Editing a minibinder against bacterial uracil-DNA glycosylase

The target is bacterial uracil-DNA glycosylase: MTTPLTWHDVLADEKQQPYFLNTLKTVAEERQSGITIYPPQKDVFNAFRFTELGDVKVVILGQDPYHGPGQAHGLAFSVRPGVAIPPSLLNMYKELEATIPGFTRPTHGYLESWARQGVLLLNTVLTVRAGQAHSHAQSGLGDLYR

The starting binder is: MIDARELWAAIREVAESGDSFSKPPPEASDGTPVVIVSAGDDRPPPGVSREEHERRKQAFLADLAEVLEQ

Co-folded model of the target and the binder:
């Protein structure tokens, strides 16, 4: 039994697709021109880093990252410690609290622990211009293949 | 090899359709189902009552809670 498959193995072909390359090029050009794009480049692929393919137990798909400063860090729905819990995540907490006996609603929205326990928190669009919700919506994963 | 590429294909299919609950979840290599949910899709599929749709959502929440307690 050899090494389990990783995201690197599965996404190698995807990274060569024109839609993927064009998206990366567009985002890089926007950053170079001085447009602030969230999340920071180092965080863009955090969903894949925090939850490896072989560890995935649940996938939760969001649309695009939060567009406010300091919010998006590469995990869908997640905000860093000290940032107010956004309405979408607050609603999810409320549903869990109502449904699961003993669930204690967190006082923060930082979901690193979910990701490390096997929850893939993936936005279908990985980047957004600061202050401009859905500004990269035409660049979503898989949209252009159709 | 089929489970890894099947998981990615299933993720893309849900991302494209927005339809989280109408198909059986893909299985990991050990046979365990992997639930894929689009957070924006709250509509029952055709032929599924609102009550059954809510039951499926509650099952997802239970699966999520189980993962978080491990």
């Amino acid at each position: 039994m050899t090494t389990p498959l990783t995201w690197h193995d599965v996404l190698a072909d995807e990274k060569q697709q024109p839609y993927f390359l064009n998206t990366l090029k567009t985002v890089a050009e926007e950053r170079q021109s001085g447009i602030t794009i969230y999340p920071p480049q180092k965080d863009v692929f955090n969903a894949f880093r925090f939850t490896e393919l072989g560890d995935v137990k649940v996938v939760i798909l969001g649309q695009d990252p939060y567009h406010g400063p300091g919010q998006a860090h590469g995990l869908a729905f997640s905000v860093r410690p000290g940032v107010a819990i956004p309405p979408s995540l607050l609603n999810m907490y409320k549903e869990l609290e109502a449904t699961i006996p003993g669930f204690t609603r967190p006082t923060h929205g930082y979901l690193e622990s979910w990701a490390r326990q096997g929850v893939l928190l993936l936005n279908t669009v990985l980047t957004v211009r600061a202050g401009q919700a859905h500004s990269h919506a035409q660049s979503g994963l898989g949209d252009l293949y159709r | 090899m089929i489970d890894a590429r099947e998981l990615w294909a299933a993720i893309r299919e849900v991302a494209e359709s927005g339809d989280s609950f109408s198909k059986p979840p893909p299985e990991a290599s050990d046979g365990t189902p992997v639930v894929i949910v689009s957070a924006g899709d709250d509509r029952p599929p055709p032929g599924v009552s609102r009550e059954e749709h809510e039951r499926r959502k509650q099952a997802f929440l239970a699966d999520l809670a189980e993962v978080l307690e491990q």

All structures and binding changes here are computed predictions, not laboratory measurements.

Binder K57, in the second helix, forms a salt bridge with target E95. Can you say whether K57R raises predicted binding?

Prediction: It doesn't; binding is flat. Arginine keeps the bridge, so either positive side chain seems to serve. The starting design remains the current lead.

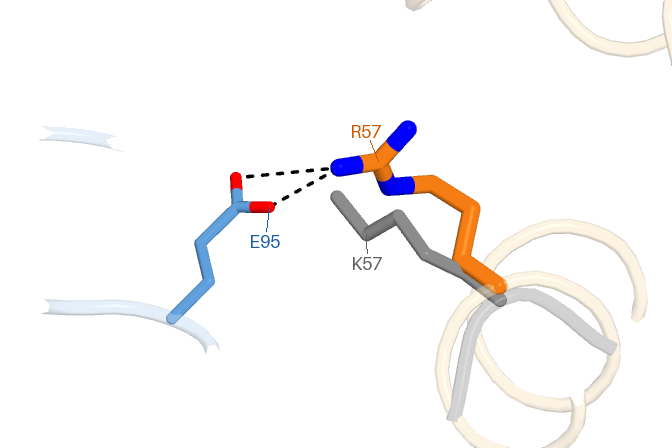
K57R beside target E95, with the old side chain gray, the new one orange and target residues blue. The close-ups each come from a single predicted structure, whose polar contacts are dashed; a bond that most other predictions lack is treated as absent in the text.

In the same helix, binder L64 nestles against target I60, L96, W114 and V119. What happens to predicted affinity when L64P is introduced?

Prediction: Affinity falls sharply, and the edit is dropped. No reliable bound arrangement emerges, probably because proline both disrupts the helix and removes a large hydrophobic side chain.

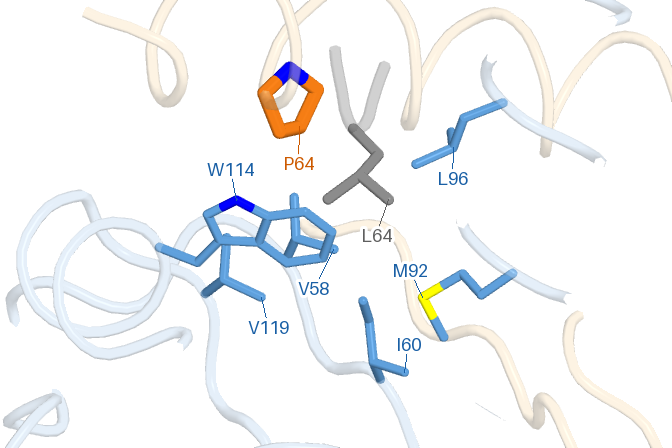
L64P among target I60, L96, W114 and V119.

Binder V14, in the first helix, rests on target L61, while binder E69, in the second, grazes target Q117. What do V14M and E69Q do to modelled binding?

Prediction: Nothing notable, so neither is kept. Methionine only brushes target L61, glutamine has no lasting contact, and binder Q58 stops packing against target T99.

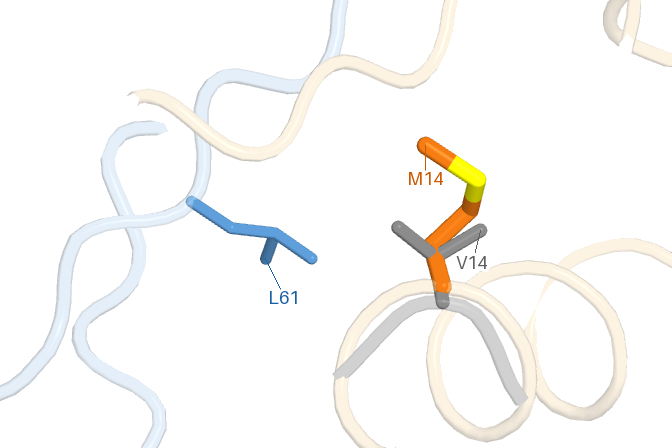
V14M beside target L61.

In the binder's second strand, P33 skims target K57, while A39 pairs with the backbone of target L61 and touches target F77. Do P33K and A39V raise predicted binding?

Prediction: They do, and this design becomes the current lead. The contact partners are unchanged. Valine favors strands and may fill the space beside F77 better, but neither edit can be credited alone.

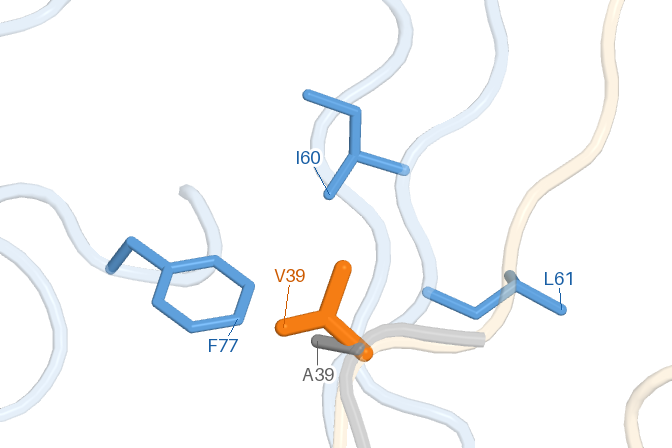
A39V with target I60, L61 and F77.

Binder W8, in the first helix, lies against target W7, V10, L11, E14 and F48, hydrogen bonding to E14. Binder V67, in the second, meets target K57 and Q117. What happens to expected affinity with W8N and V67H?

Prediction: Affinity falls, and both are discarded. The binder has no dependable placement. Small, polar asparagine probably cannot cover the hydrophobic patch as tryptophan does, though histidine may also contribute.

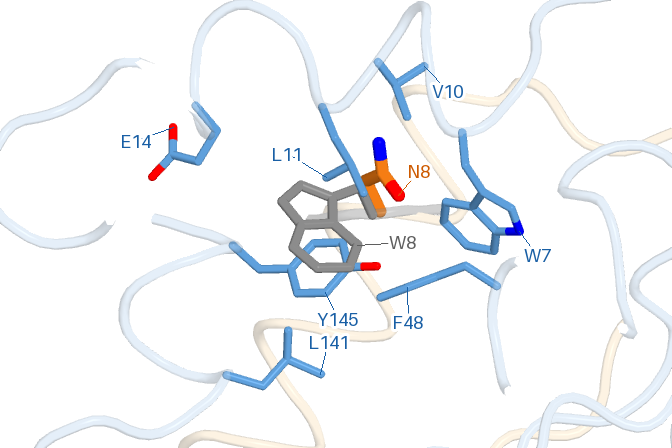
W8N among target W7, V10, L11, E14 and F48.

Binder K23, in a loop, has no stable target contact, and binder E62's predecessor, A62 in the second helix, just reaches target I100. What do K23R and A62E do to computed binding?

Prediction: They strengthen it, and both join the current lead. Arginine 23 still has no steady partner, but E62 packs against target I100, and binder R12 gains target L144. Glutamate's longer carbon stem may supply useful packing, although its effect is not isolated.

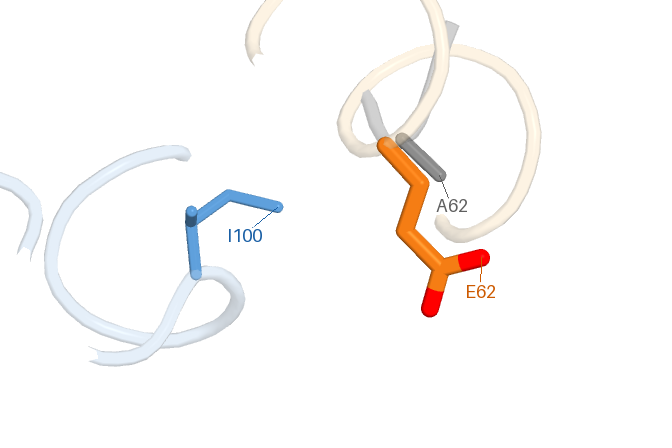
A62E beside target I100.

Along the binder's second helix, A65 touches target I100, and V67 touches target K57 and Q117. Would you expect A65L with V67Q to raise binding?

Prediction: They lower it greatly, and the current lead stands. No trustworthy complex remains to inspect. Both designs that put a polar residue at binder position 67 lose ground, suggesting that valine matters, though each carries another edit.

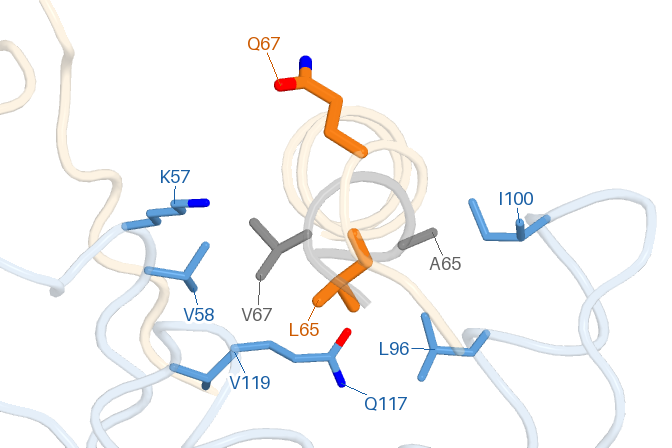
V67Q and A65L laid onto the earlier design's pose, near target K57, I100 and Q117.

In the binder's first helix, R5 now has no persistent target contact, while I11 presses on target V59 and L61. What happens to modelled affinity with R5M and I11L?

Prediction: Affinity falls, so neither is retained. Methionine finds no steady partner and leucine keeps isoleucine's, but binder L7 loses target V56 and binder W8 loses target V10. Leucine's different branching may shift how the helix sits.

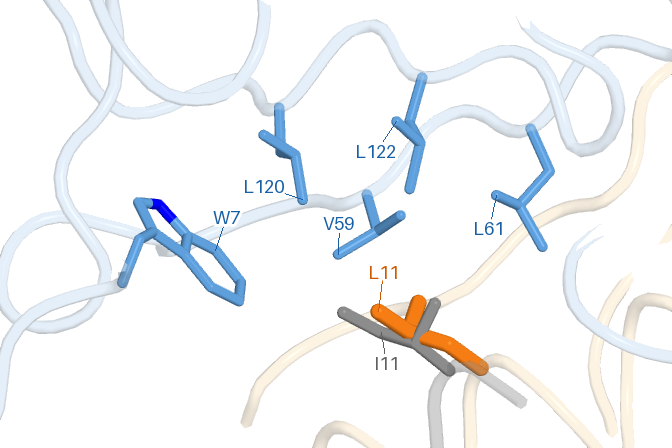
I11L with target W7, V59, L61, L120 and L122.

Binder I11 sits on target V59 and L61, and binder V39 touches target F77 while pairing with target L61's backbone. What do I11V and V39M do to predicted binding?

Prediction: They weaken it and are set aside. Both positions keep their partners, and methionine adds target I60 and M92. Packing also grows elsewhere, but binder R12 loses its salt bridge to target E14, and binder Q70 its hydrogen bond to target K57. Extra packing may not repay those losses, or position 11 may need isoleucine's shape.

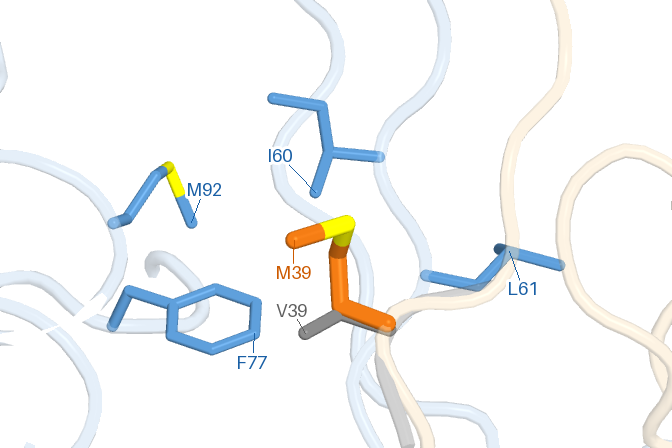
V39M with target I60, L61, F77 and M92.

Binder P26, in the first strand, makes no consistent contact with the target. Does P26L raise computed binding?

Prediction: It does, by a large margin, giving a new current lead. Leucine has no steady target contact either, yet binder L7, V35 and V37 gain packing against target L53, V58 and I60, respectively. The benefit looks indirect: replacing proline restores a backbone hydrogen bond donor and may settle the binder's sheet.

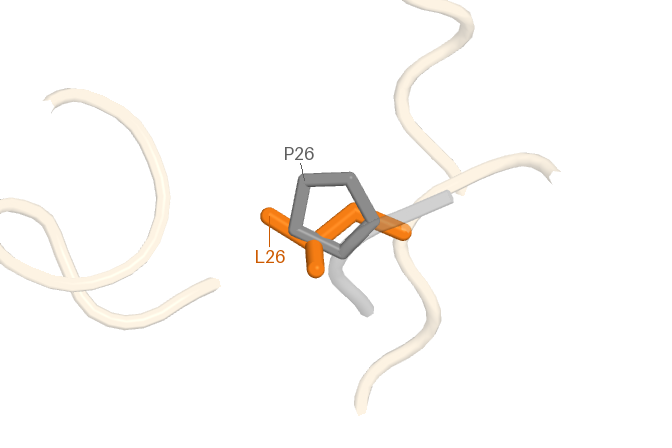
P26L, with no target residue close enough to draw.

Binder S38, in the second strand, lightly brushes target L61. What happens to expected affinity when S38T is introduced?

Prediction: Affinity holds steady, and serine stays. Threonine's contact is equally marginal, so its extra methyl seems to add little. Binder R12 loses its packing against target Y145.

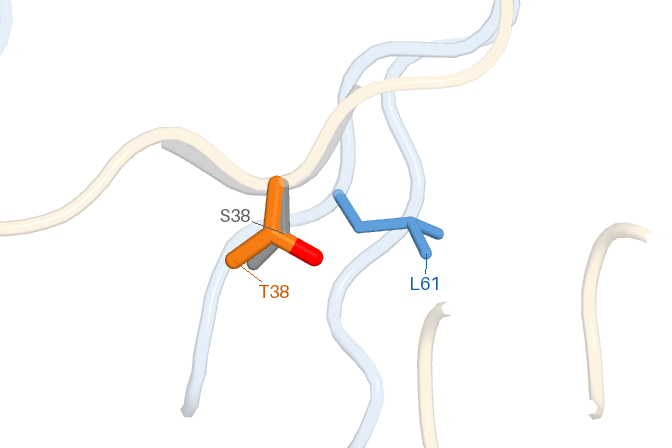
S38T beside target L61.

In that strand, binder V34 leans on target V56 and K57. What does V34M do to modelled binding?

Prediction: It weakens binding severely and is rejected. Methionine keeps only target V56, and binder A4 loses target L53. Compact, branched valine probably suits this strand better than a long, flexible chain.

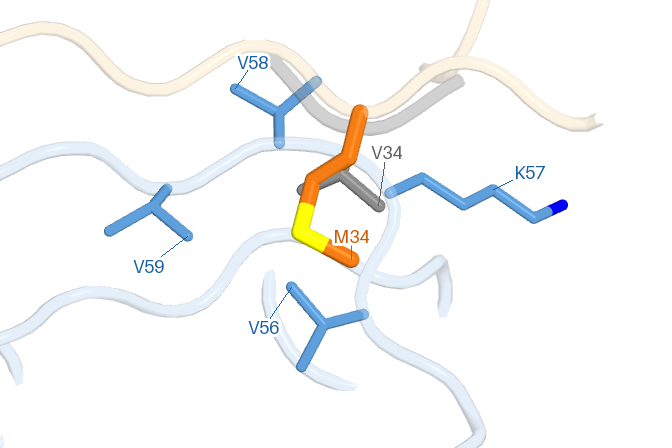
V34M with target V56, K57, V58 and V59.

Binder V35 and V37 pair with the target backbone at K57, V59 and L61, their side chains meeting target V58 and I60. Can you say whether V35S with V37H raises predicted binding?

Prediction: It doesn't; it lowers it, and the valines stay. The backbone hydrogen bonds survive, but the side-chain packing disappears, and binder E62 loses target I100. Strand pairing apparently benefits from hydrophobic support.

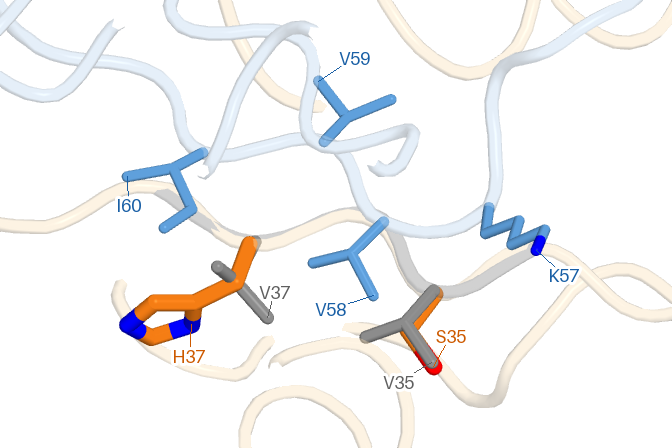
V35S and V37H along target K57, V58, V59 and I60.

Binder A4, early in the first helix, contacts target L5 and L53. What happens to computed affinity with A4L?

Prediction: Affinity is about the same, and the current lead is unchanged. Leucine keeps those contacts and adds target G54, suggesting room for bulk but little reward.

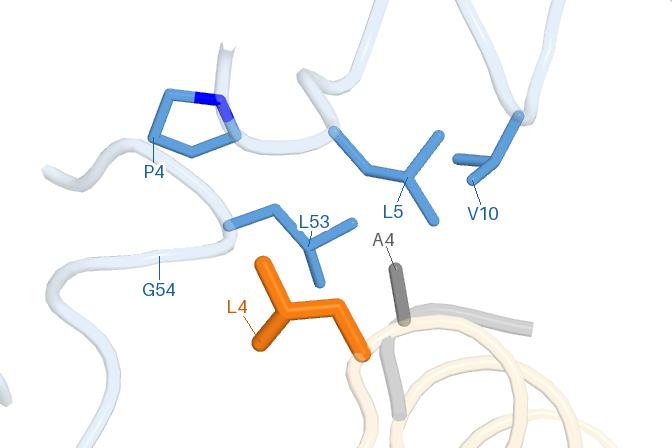
A4L near target L5, L53 and G54.

Binder S38 grazes target L61, and binder L68, in the second helix, rests against target W114. What do S38D and L68F do to predicted binding?

Prediction: They weaken it, and neither is carried forward. Both keep their partners, but binder I11 loses target L61. A charge beside that hydrophobic residue may be costly, or the aromatic ring may fit awkwardly against W114.

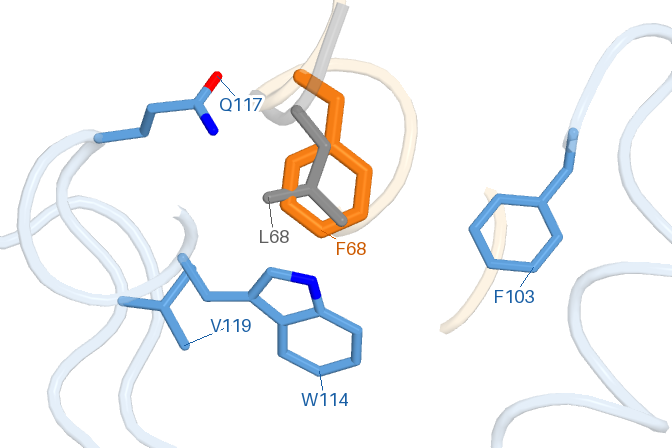
L68F with target F103, W114, Q117 and V119.

Binder A65 lies against target I100. Does A65Y raise modelled binding?

Prediction: It doesn't; binding is flat, and alanine stays. Tyrosine keeps target I100, reaches F103 and hydrogen bonds to the backbone of G102, so the contacts don't explain the lack of gain. This tolerance of bulk hints that V67Q was the more harmful edit when paired with A65L.

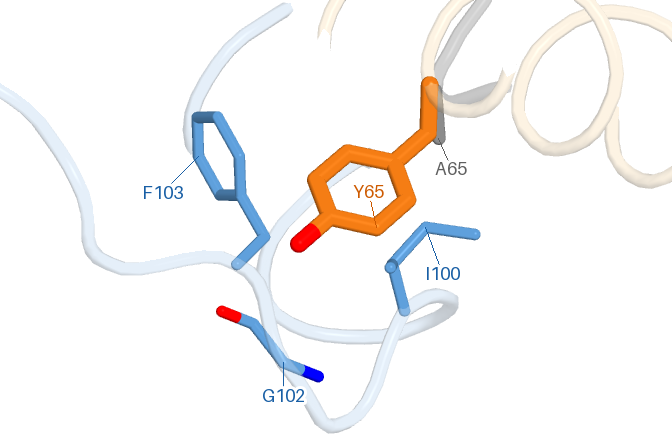
A65Y with target I100, G102 and F103.

The best design overall carries K23R, P26L, P33K, A39V and A62E, and is predicted to bind far better than the start, with a confidently modelled interface: MIDARELWAAIREVAESGDSFSRPPLEASDGTKVVIVSVGDDRPPPGVSREEHERRKQAFLEDLAEVLEQ

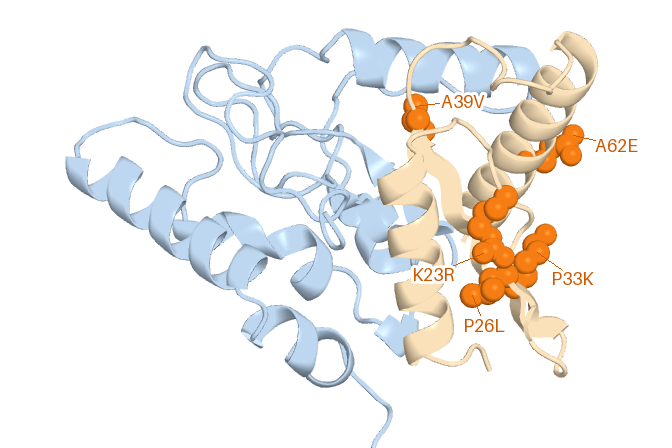
The final complex, with the target pale blue, the binder pale orange and side chains that differ from the start as orange spheres.

What, then, does this target want? The predictions favor a binder strand that pairs with the target backbone from K57 to L61, with valines at binder positions 34, 35, 37 and 39. They also favor leucine over proline at binder position 26, apparently as support from outside the interface.

On the binder's helices, they favor aromatic W8 against the target patch around W7 and L11, branched I11 against target V59 and L61, and aliphatic L64, V67 and L68 toward target W114 and its neighbors. Of these, only L64 is edited alone, and only to proline. Binder position 57 accepts lysine or arginine opposite target E95, and glutamate at 62 may help by reaching target I100.

The predictions argue against proline within the second helix, methionine at 34, and polar replacements for the hydrophobic residues that carry the interface. Larger side chains at binder positions 4 and 65 add contacts without improving predicted binding.